# Fitting a nanobody to a DUF6894 protein

An arginine stands in a loop near the end of the target's chain, offering a positive tip for acids to pair with and a long stem for rings to lie against. The target is a DUF6894 domain-containing protein from Rhizobium radiobacter, and the binder is a nanobody.

Target sequence: MPRYFFHVRDAEGLSVDTEGAMLSDDERACIEAVQAAREMLAEKILKNEVVDGAEFEVVRGDGVLVAKIPLKSVVRFE

Starting nanobody: QVQLQESGGGLVQAGGSLRLSCAVSGSFAFLLYLDWYRQAPGKQRELVASLDVLGETEYADSVKGRFTITRDNAKNTVYLQMNSLKPEDTAVYYCHADSIWLYEDEDEAEYWGQGTQVTVSS

In silico complex, binder last:
Amino acid sequence: MPRYFFHVRDAEGLSVDTEGAMLSDDERACIEAVQAAREMLAEKILKNEVVDGAEFEVVRGDGVLVAKIPLKSVVRFE
Amino acid sequence: QVQLQESGGGLVQAGGSLRLSCAVSGSFAFLLYLDWYRQAPGKQRELVASLDVLGETEYADSVKGRFTITRDNAKNTVYLQMNSLKPEDTAVYYCHADSIWLYEDEDEAEYWGQGTQVTVSS
Repeated sequence: MPRYFFHVRDAEGLSVDTEGAMLSDDERACIEAVQAAREMLAEKILKNEVVDGAEFEVVRGDGVLVAKIPLKSVVRFE
Repeated sequence: QVQLQESGGGLVQAGGSLRLSCAVSGSFAFLLYLDWYRQAPGKQRELVASLDVLGETEYADSVKGRFTITRDNAKNTVYLQMNSLKPEDTAVYYCHADSIWLYEDEDEAEYWGQGTQVTVSS
């Protein structure tokens, strides 16, 4: 199973995920990242924190950037 | 490169049923949302039904209890089952998708089908 890293980029820079997670494929990694992004967004809303264009960067263990997932993209408003 | 192709539209009497299909093809297939929109003449396009990557659904109030969005992953196809059809459901129905970007190929986050006409006679 490949290892995937879930880095968070925001206005302050890149927060590196040094542990990562073993997941079956890229699709599972993206689903996990969407879930994590929704959780982080909800926490920011509850704490009245600014969502400043933060995004997850999903990187596979071979160095390939699989996806960029802006926190704002995982929720819809009218 | 995601392509969406609708089918299943047509003429149906009020109270009848119709199932729309949207075939999803292409090399970039990780989709965050799969949706059906509709547009009646002289009206703005409106969201009818939505299905996210986690399986959660949302429906317009006007169709709740009558329409059901589903996905067949083996066939890479999204369906809209439309029951108890009313003349006000007459519209062009569009399949729509939002994708998660593969890095460096990011110009379009959404894709549209060409639409299929649904006409409900009284």

Numbering runs sequentially along each chain, without an antibody scheme. Nothing here is measured: every structure and outcome is a computed prediction.

That arginine is Arg76, and it begins in salt bridges with the binder's Asp35 and Asp98. The binder's Asp52 pairs with the target's Arg38, while its Phe30, Leu32 and Val53 lie along the helix carrying that residue. Each step makes replacements in the reference, the best binder so far.

## CDR1 and the target's helix

Step 1. What do L32I and Y103I do to the starting design?

Prediction: No appreciable change, so the reference stays. Ile32 keeps leucine's contact with the target's Val34 and adds Val74, while position 103 in CDR3 only grazes the target with either side chain. Similar greasy residues seem interchangeable at 32.

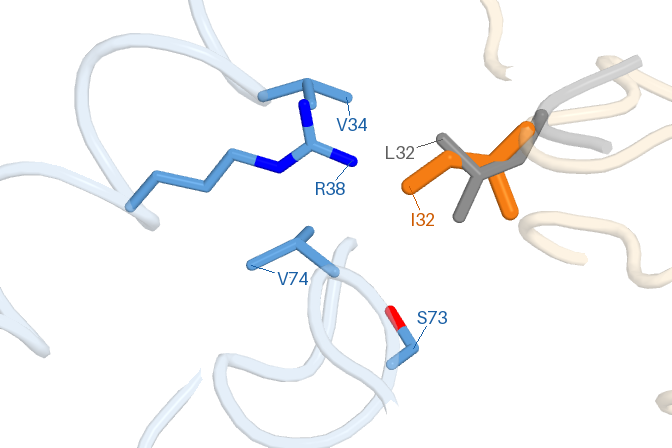
L32I beside the target's Val34 and Val74, with the old side chain gray, the new one orange and target residues blue. Throughout, dashed lines are the polar contacts of just the one model drawn; the text goes by what most predictions agree on, which may be fewer bonds.

Step 2. How does the binder fare with F30Y and Y33L?

Prediction: A large loss, and both are dropped. The variant cannot be placed reliably. Phe30 lies against the target's Glu27, Cys30 and Ile31, while Tyr33 hydrogen-bonds to Arg38 and the Val74 backbone and leans on Arg76. Disturbing either ring could be responsible.

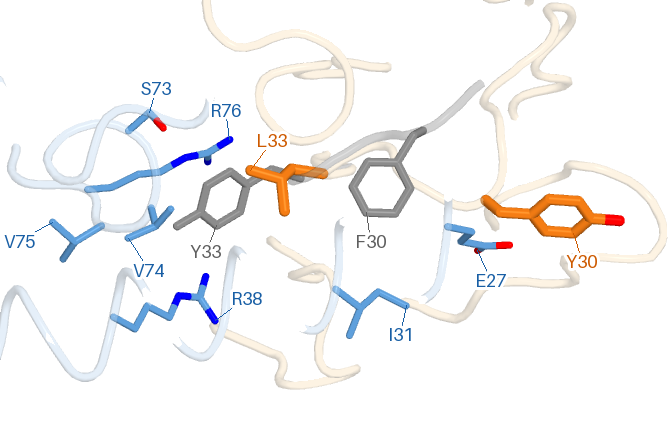
F30Y and Y33L laid onto the earlier design's pose, near the target's Glu27, Ile31, Arg38 and Arg76.

Step 3. What about F30L with L32R?

Prediction: This is expected to be a weaker binder, and is set aside. Its position is again uncertain. Leucine offers the helix less surface than Phe30, and arginine brings charge where Leu32 meets the target's Val34; either may be unwelcome.

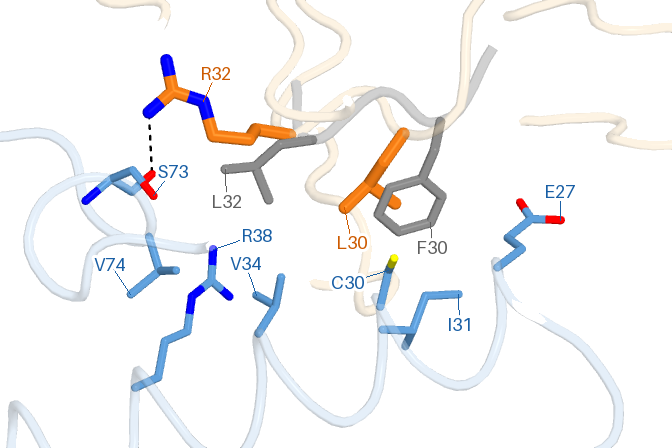
F30L and L32R near the target's Cys30, Ile31 and Val34.

Step 4. What follows from Y33F and L34D?

Prediction: The pair is expected to help, and becomes the reference. Phe33 gives up tyrosine's hydrogen bonds but rests against the target's Val74 and Arg76. Position 34 makes no lasting contact before or after. In CDR3, Trp101 settles onto the target's Leu65, Ala67 and Lys68, so the benefit may be partly indirect.

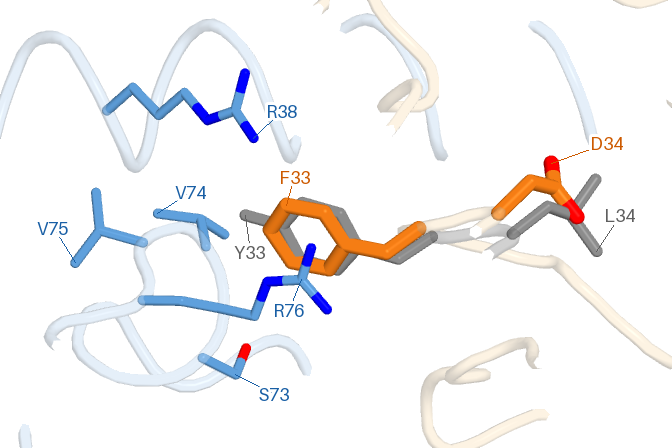
Y33F and L34D, with the target's Arg38, Val74 and Arg76.

Step 5. Where do F30W and Y103F take this reference?

Prediction: They are expected to hurt badly, and neither is kept. No dependable pose emerges. Tryptophan may be too bulky beside the target's Cys30 and Ile31. Also, Tyr103 now hydrogen-bonds to the target's Asp26, lies over Val64 and Val66, and joins Val66 backbone to backbone. Phenylalanine has no hydroxyl to offer Asp26.

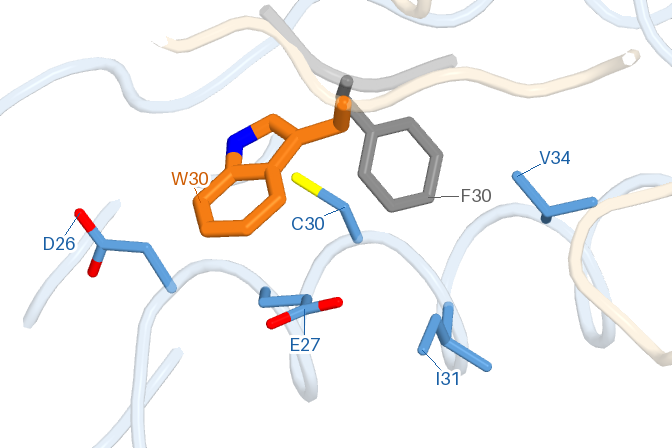
F30W beside the target's Glu27, Cys30 and Ile31.

Step 6. And if Y103F comes with F33Y?

Prediction: A loss, leaving the reference in place. Tyr33 recovers its hydrogen bonds, but Phe103 merely brushes the target's Leu65, and Trp101 leaves Leu65 and Lys68. Those recovered bonds apparently do not make up for a loosened CDR3.

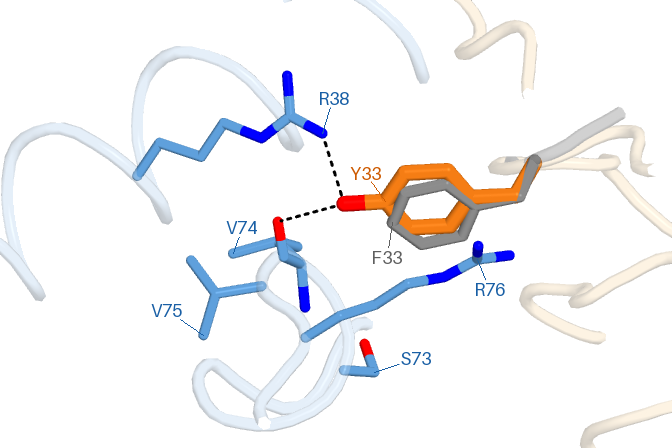
F33Y among the target's Arg38, Val74 and Arg76.

## Around CDR2 and the CDR3 contact with the strand

Step 7. What is the effect of V53A and D105E?

Prediction: A stronger binder is expected, and both carry forward. Ala53 in CDR2 largely withdraws from valine's contacts with the target's Ile31 and Val34, and neither acid at 105 engages steadily. Phe33 gains the target's Val75 and Glu104 gains Leu65, while Trp101 loses its hold. These contacts do not clearly explain the improvement.

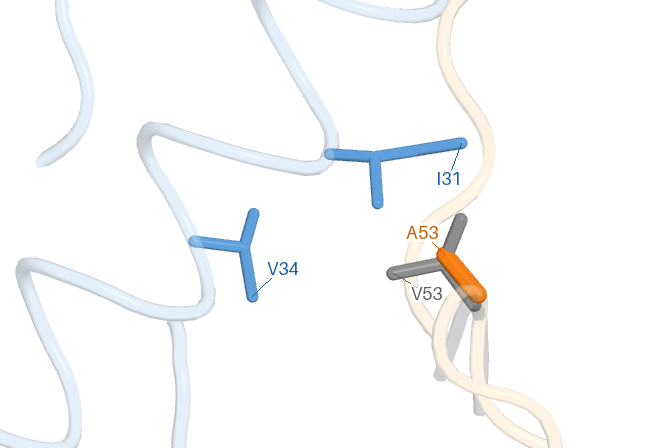
V53A facing the target's Ile31 and Val34.

Step 8. How do F33Q and Y103R compare?

Prediction: A heavy loss, so the reference stands. The complex has no trustworthy arrangement. Glutamine removes the ring spanning the target's Val74, Val75 and Arg76, and arginine removes the one covering Val64 and Val66. Flexible polar chains are plausibly poor substitutes on such surfaces.

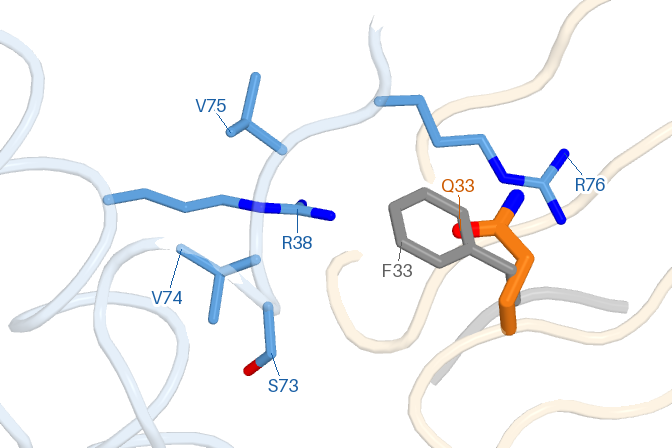
F33Q near the target's Val74, Val75 and Arg76.

Step 9. What happens with H96Y and L102F in CDR3?

Prediction: The variant is expected to be a much weaker binder, and is discarded. Position 96 still only skims the target's Arg76. Phe102 presses on Cys30 and Val66, which leucine only brushes. However, the binder's Phe33 loses Val74 and Val75, and its Leu54 trades Arg38 for Ile31. Added bulk may shift the whole binder.

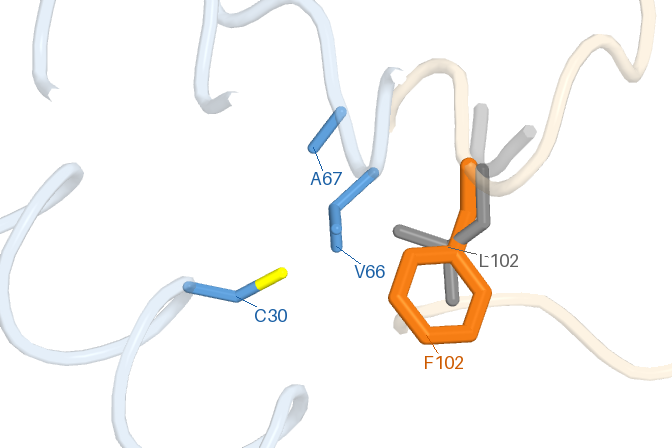
L102F beside the target's Cys30, Val66 and Ala67.

Step 10. What comes of S50P with Y103F?

Prediction: These are expected to hurt severely, and are not retained. Proline cannot make Ser50's hydrogen bond to the target's Arg76, and the binder's Asp98 loses its salt bridge there too. Phe103 moves onto the target's Leu65, abandoning Asp26, Val64 and Val66. As in step 6, the hydroxyl seems to matter for seating this ring.

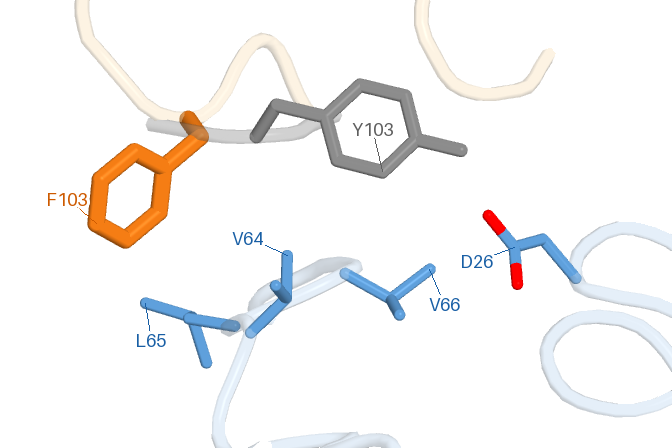
Y103F with the target's Asp26, Val64, Leu65 and Val66.

Step 11. How does the design respond to F30G and I100Y?

Prediction: A large loss, with no change of reference. The pose is unresolved. Glycine strips away the side chain covering the target's Glu27, Cys30, Ile31 and Val34, and tyrosine may crowd the spot where Ile100 meets Ile69.

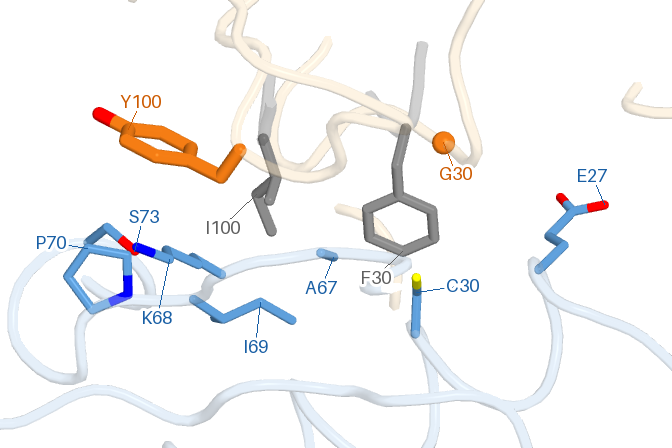
I100Y and F30G near the target's Ile69, Glu27 and Cys30.

Step 12. What do L102Y and Y103R bring?

Prediction: A weaker binder is expected, so both are left behind. Tyr102 reaches the target's Asp26, Cys30 and Val66. Arg103 forms a salt bridge with Asp26 and keeps the backbone bond, but no longer covers Val64 and Val66. Elsewhere, Phe30 loses the target's Glu27, Phe33 loses Val75 and Leu54 again trades Arg38 for Ile31. The new contacts seem not to repay these costs.

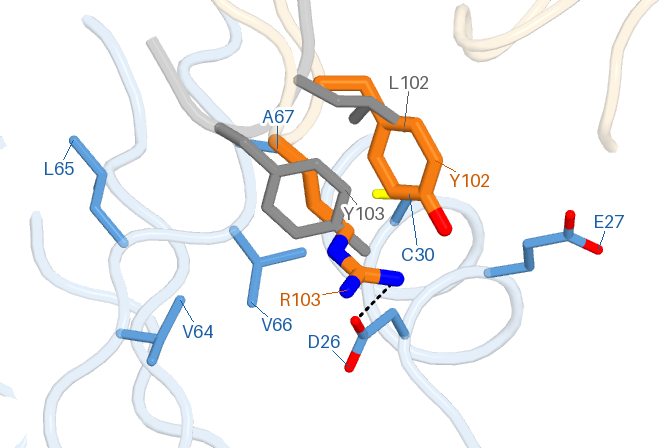
Y103R and L102Y around the target's Asp26, Cys30 and Val66.

Step 13. What should we expect from L54F and L102M?

Prediction: A steep loss, and the pair is rejected. Phe54 adds the target's Ile31 to leucine's contacts with Val34, Gln35 and Arg38, and Met102 meets Cys30. Yet Phe33 comes away from Val74 and Val75. As in step 9, a closer fit at the helix may cost contact at the Arg76 loop.

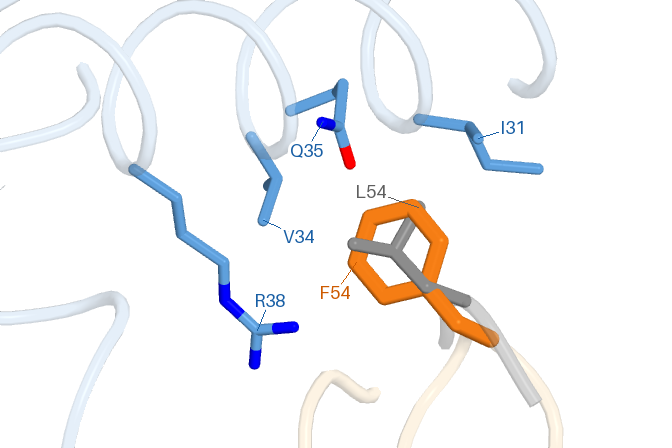
L54F along the target's Ile31, Val34, Gln35 and Arg38.

Step 14. Where do F33L and E104Q leave the binder?

Prediction: It is expected to be far weaker, and the reference holds. No pose is convincing. Gln104 removes the charge from a side chain touching the target's Leu65, and Leu33 removes the ring beside Arg76. Since steps 2 and 8 also lose that ring and the pose, it is the likelier cause.

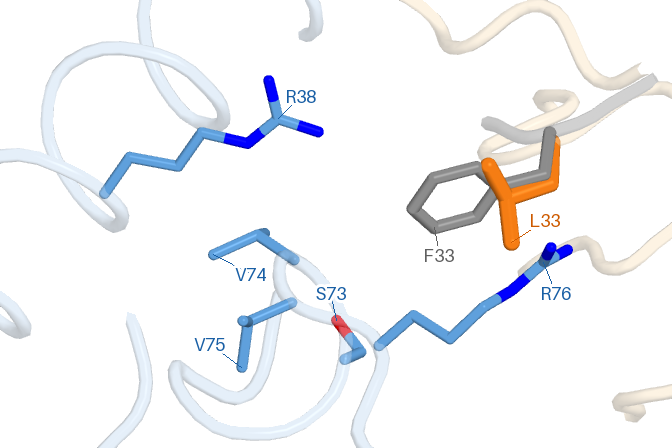
F33L next to the target's Val74, Val75 and Arg76.

## CDR3 and the surface around Lys68

Step 15. What do S99I and E104T change?

Prediction: A gain, making this the reference. Neither residue at 99 holds steady contact, and Thr104 has less contact with the target's Leu65 than glutamate does. The benefit may come from a reshaped loop: Leu102 settles on the target's Val66 and Glu105 forms a salt bridge with Lys68, although Asp107 approaches the like-charged Glu55.

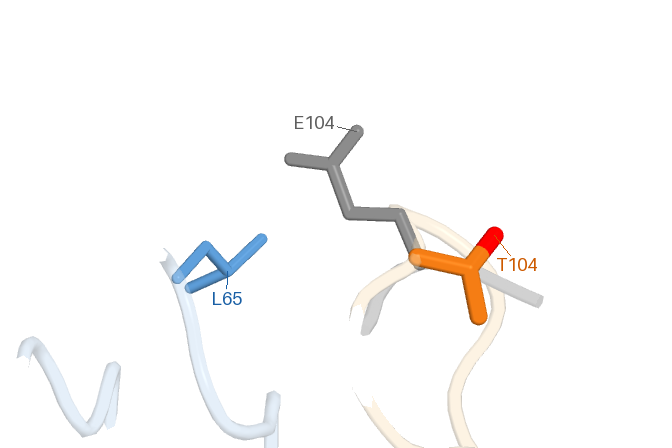
E104T beside the target's Leu65.

Step 16. How do E108P and A109E fare?

Prediction: Essentially no change, so they are not adopted. Pro108 nestles against the target's Pro70 and Ser73, which glutamate only grazes, and position 109 stays out of steady contact. The binder's Asp107 leaves Glu55 and takes over the Lys68 salt bridge from Glu105, which keeps a hydrogen bond involving backbone. The exchanges appear to cancel.

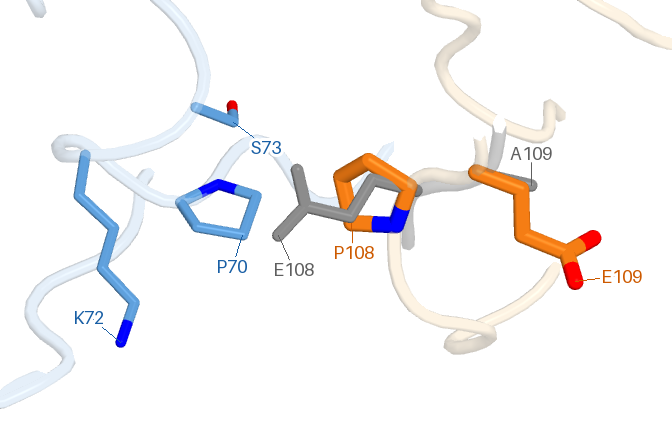
E108P and A109E, with the target's Pro70, Lys72 and Ser73.

Step 17. And E108P with W101R?

Prediction: The variant is about level with the reference, which stays. Pro108 makes the same contacts, while Arg101 gives up tryptophan's light touch on the target's Val66 and Ala67. Glu105 loses its salt bridge, and Asp107 leaves Lys68 and Pro70. This region seems to tolerate several arrangements.

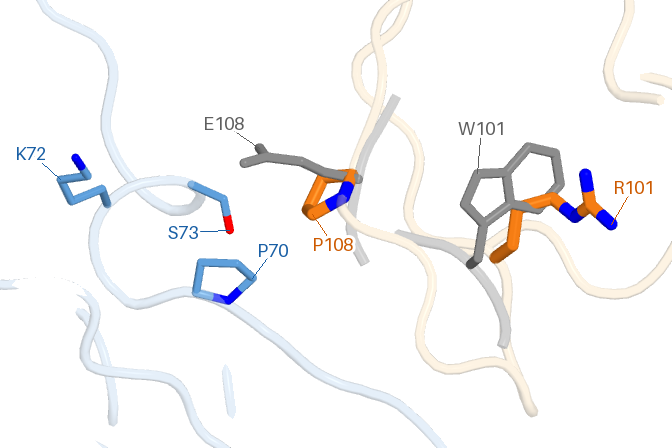
E108P and W101R, with the target's Pro70, Lys72 and Ser73.

## What this target wants

The best design comes from step 15 and carries Y33F, L34D, V53A, S99I, E104T and D105E. It is expected to be a much stronger binder than the start, with a confidently modelled interface.

Final nanobody: QVQLQESGGGLVQAGGSLRLSCAVSGSFAFLLFDDWYRQAPGKQRELVASLDALGETEYADSVKGRFTITRDNAKNTVYLQMNSLKPEDTAVYYCHADIIWLYTEEDEAEYWGQGTQVTVSS

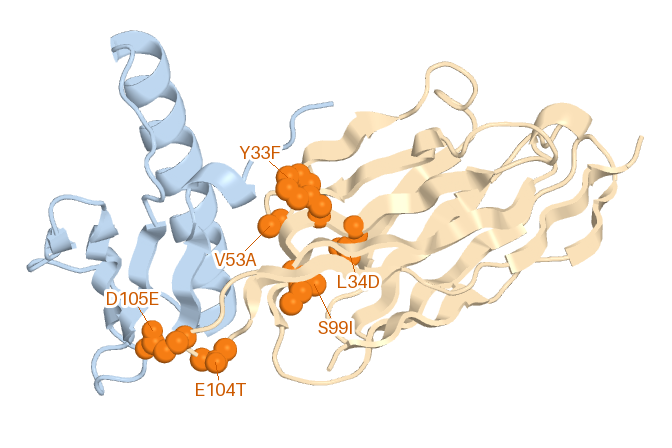
The whole final complex, with the target pale blue, the binder pale orange and side chains that differ from the start as orange spheres.

Because replacements come in pairs, the role of any one is an inference. The predictions favor three rings on the binder: Phe30 on the target's helix, Phe33 against Val74 and Arg76, and Tyr103 covering Val64 and Val66 while hydrogen-bonding to Asp26. Around them, the favored design meets the target's positive charges with polar partners: Asp35, Asp98 and Ser50 for Arg76, Asp52 for Arg38, and Glu105, more dispensably, for Lys68.

Medium-sized aliphatic side chains suit binder positions 32, 54, 100 and 102, and alanine suffices at 53, while 101, 108 and 109 look permissive. The predictions argue against replacing Phe30, removing the ring at 33, giving up a seated Tyr103, putting proline at 50, or enlarging 54, 100 or 102, even where a bigger side chain gains contacts of its own.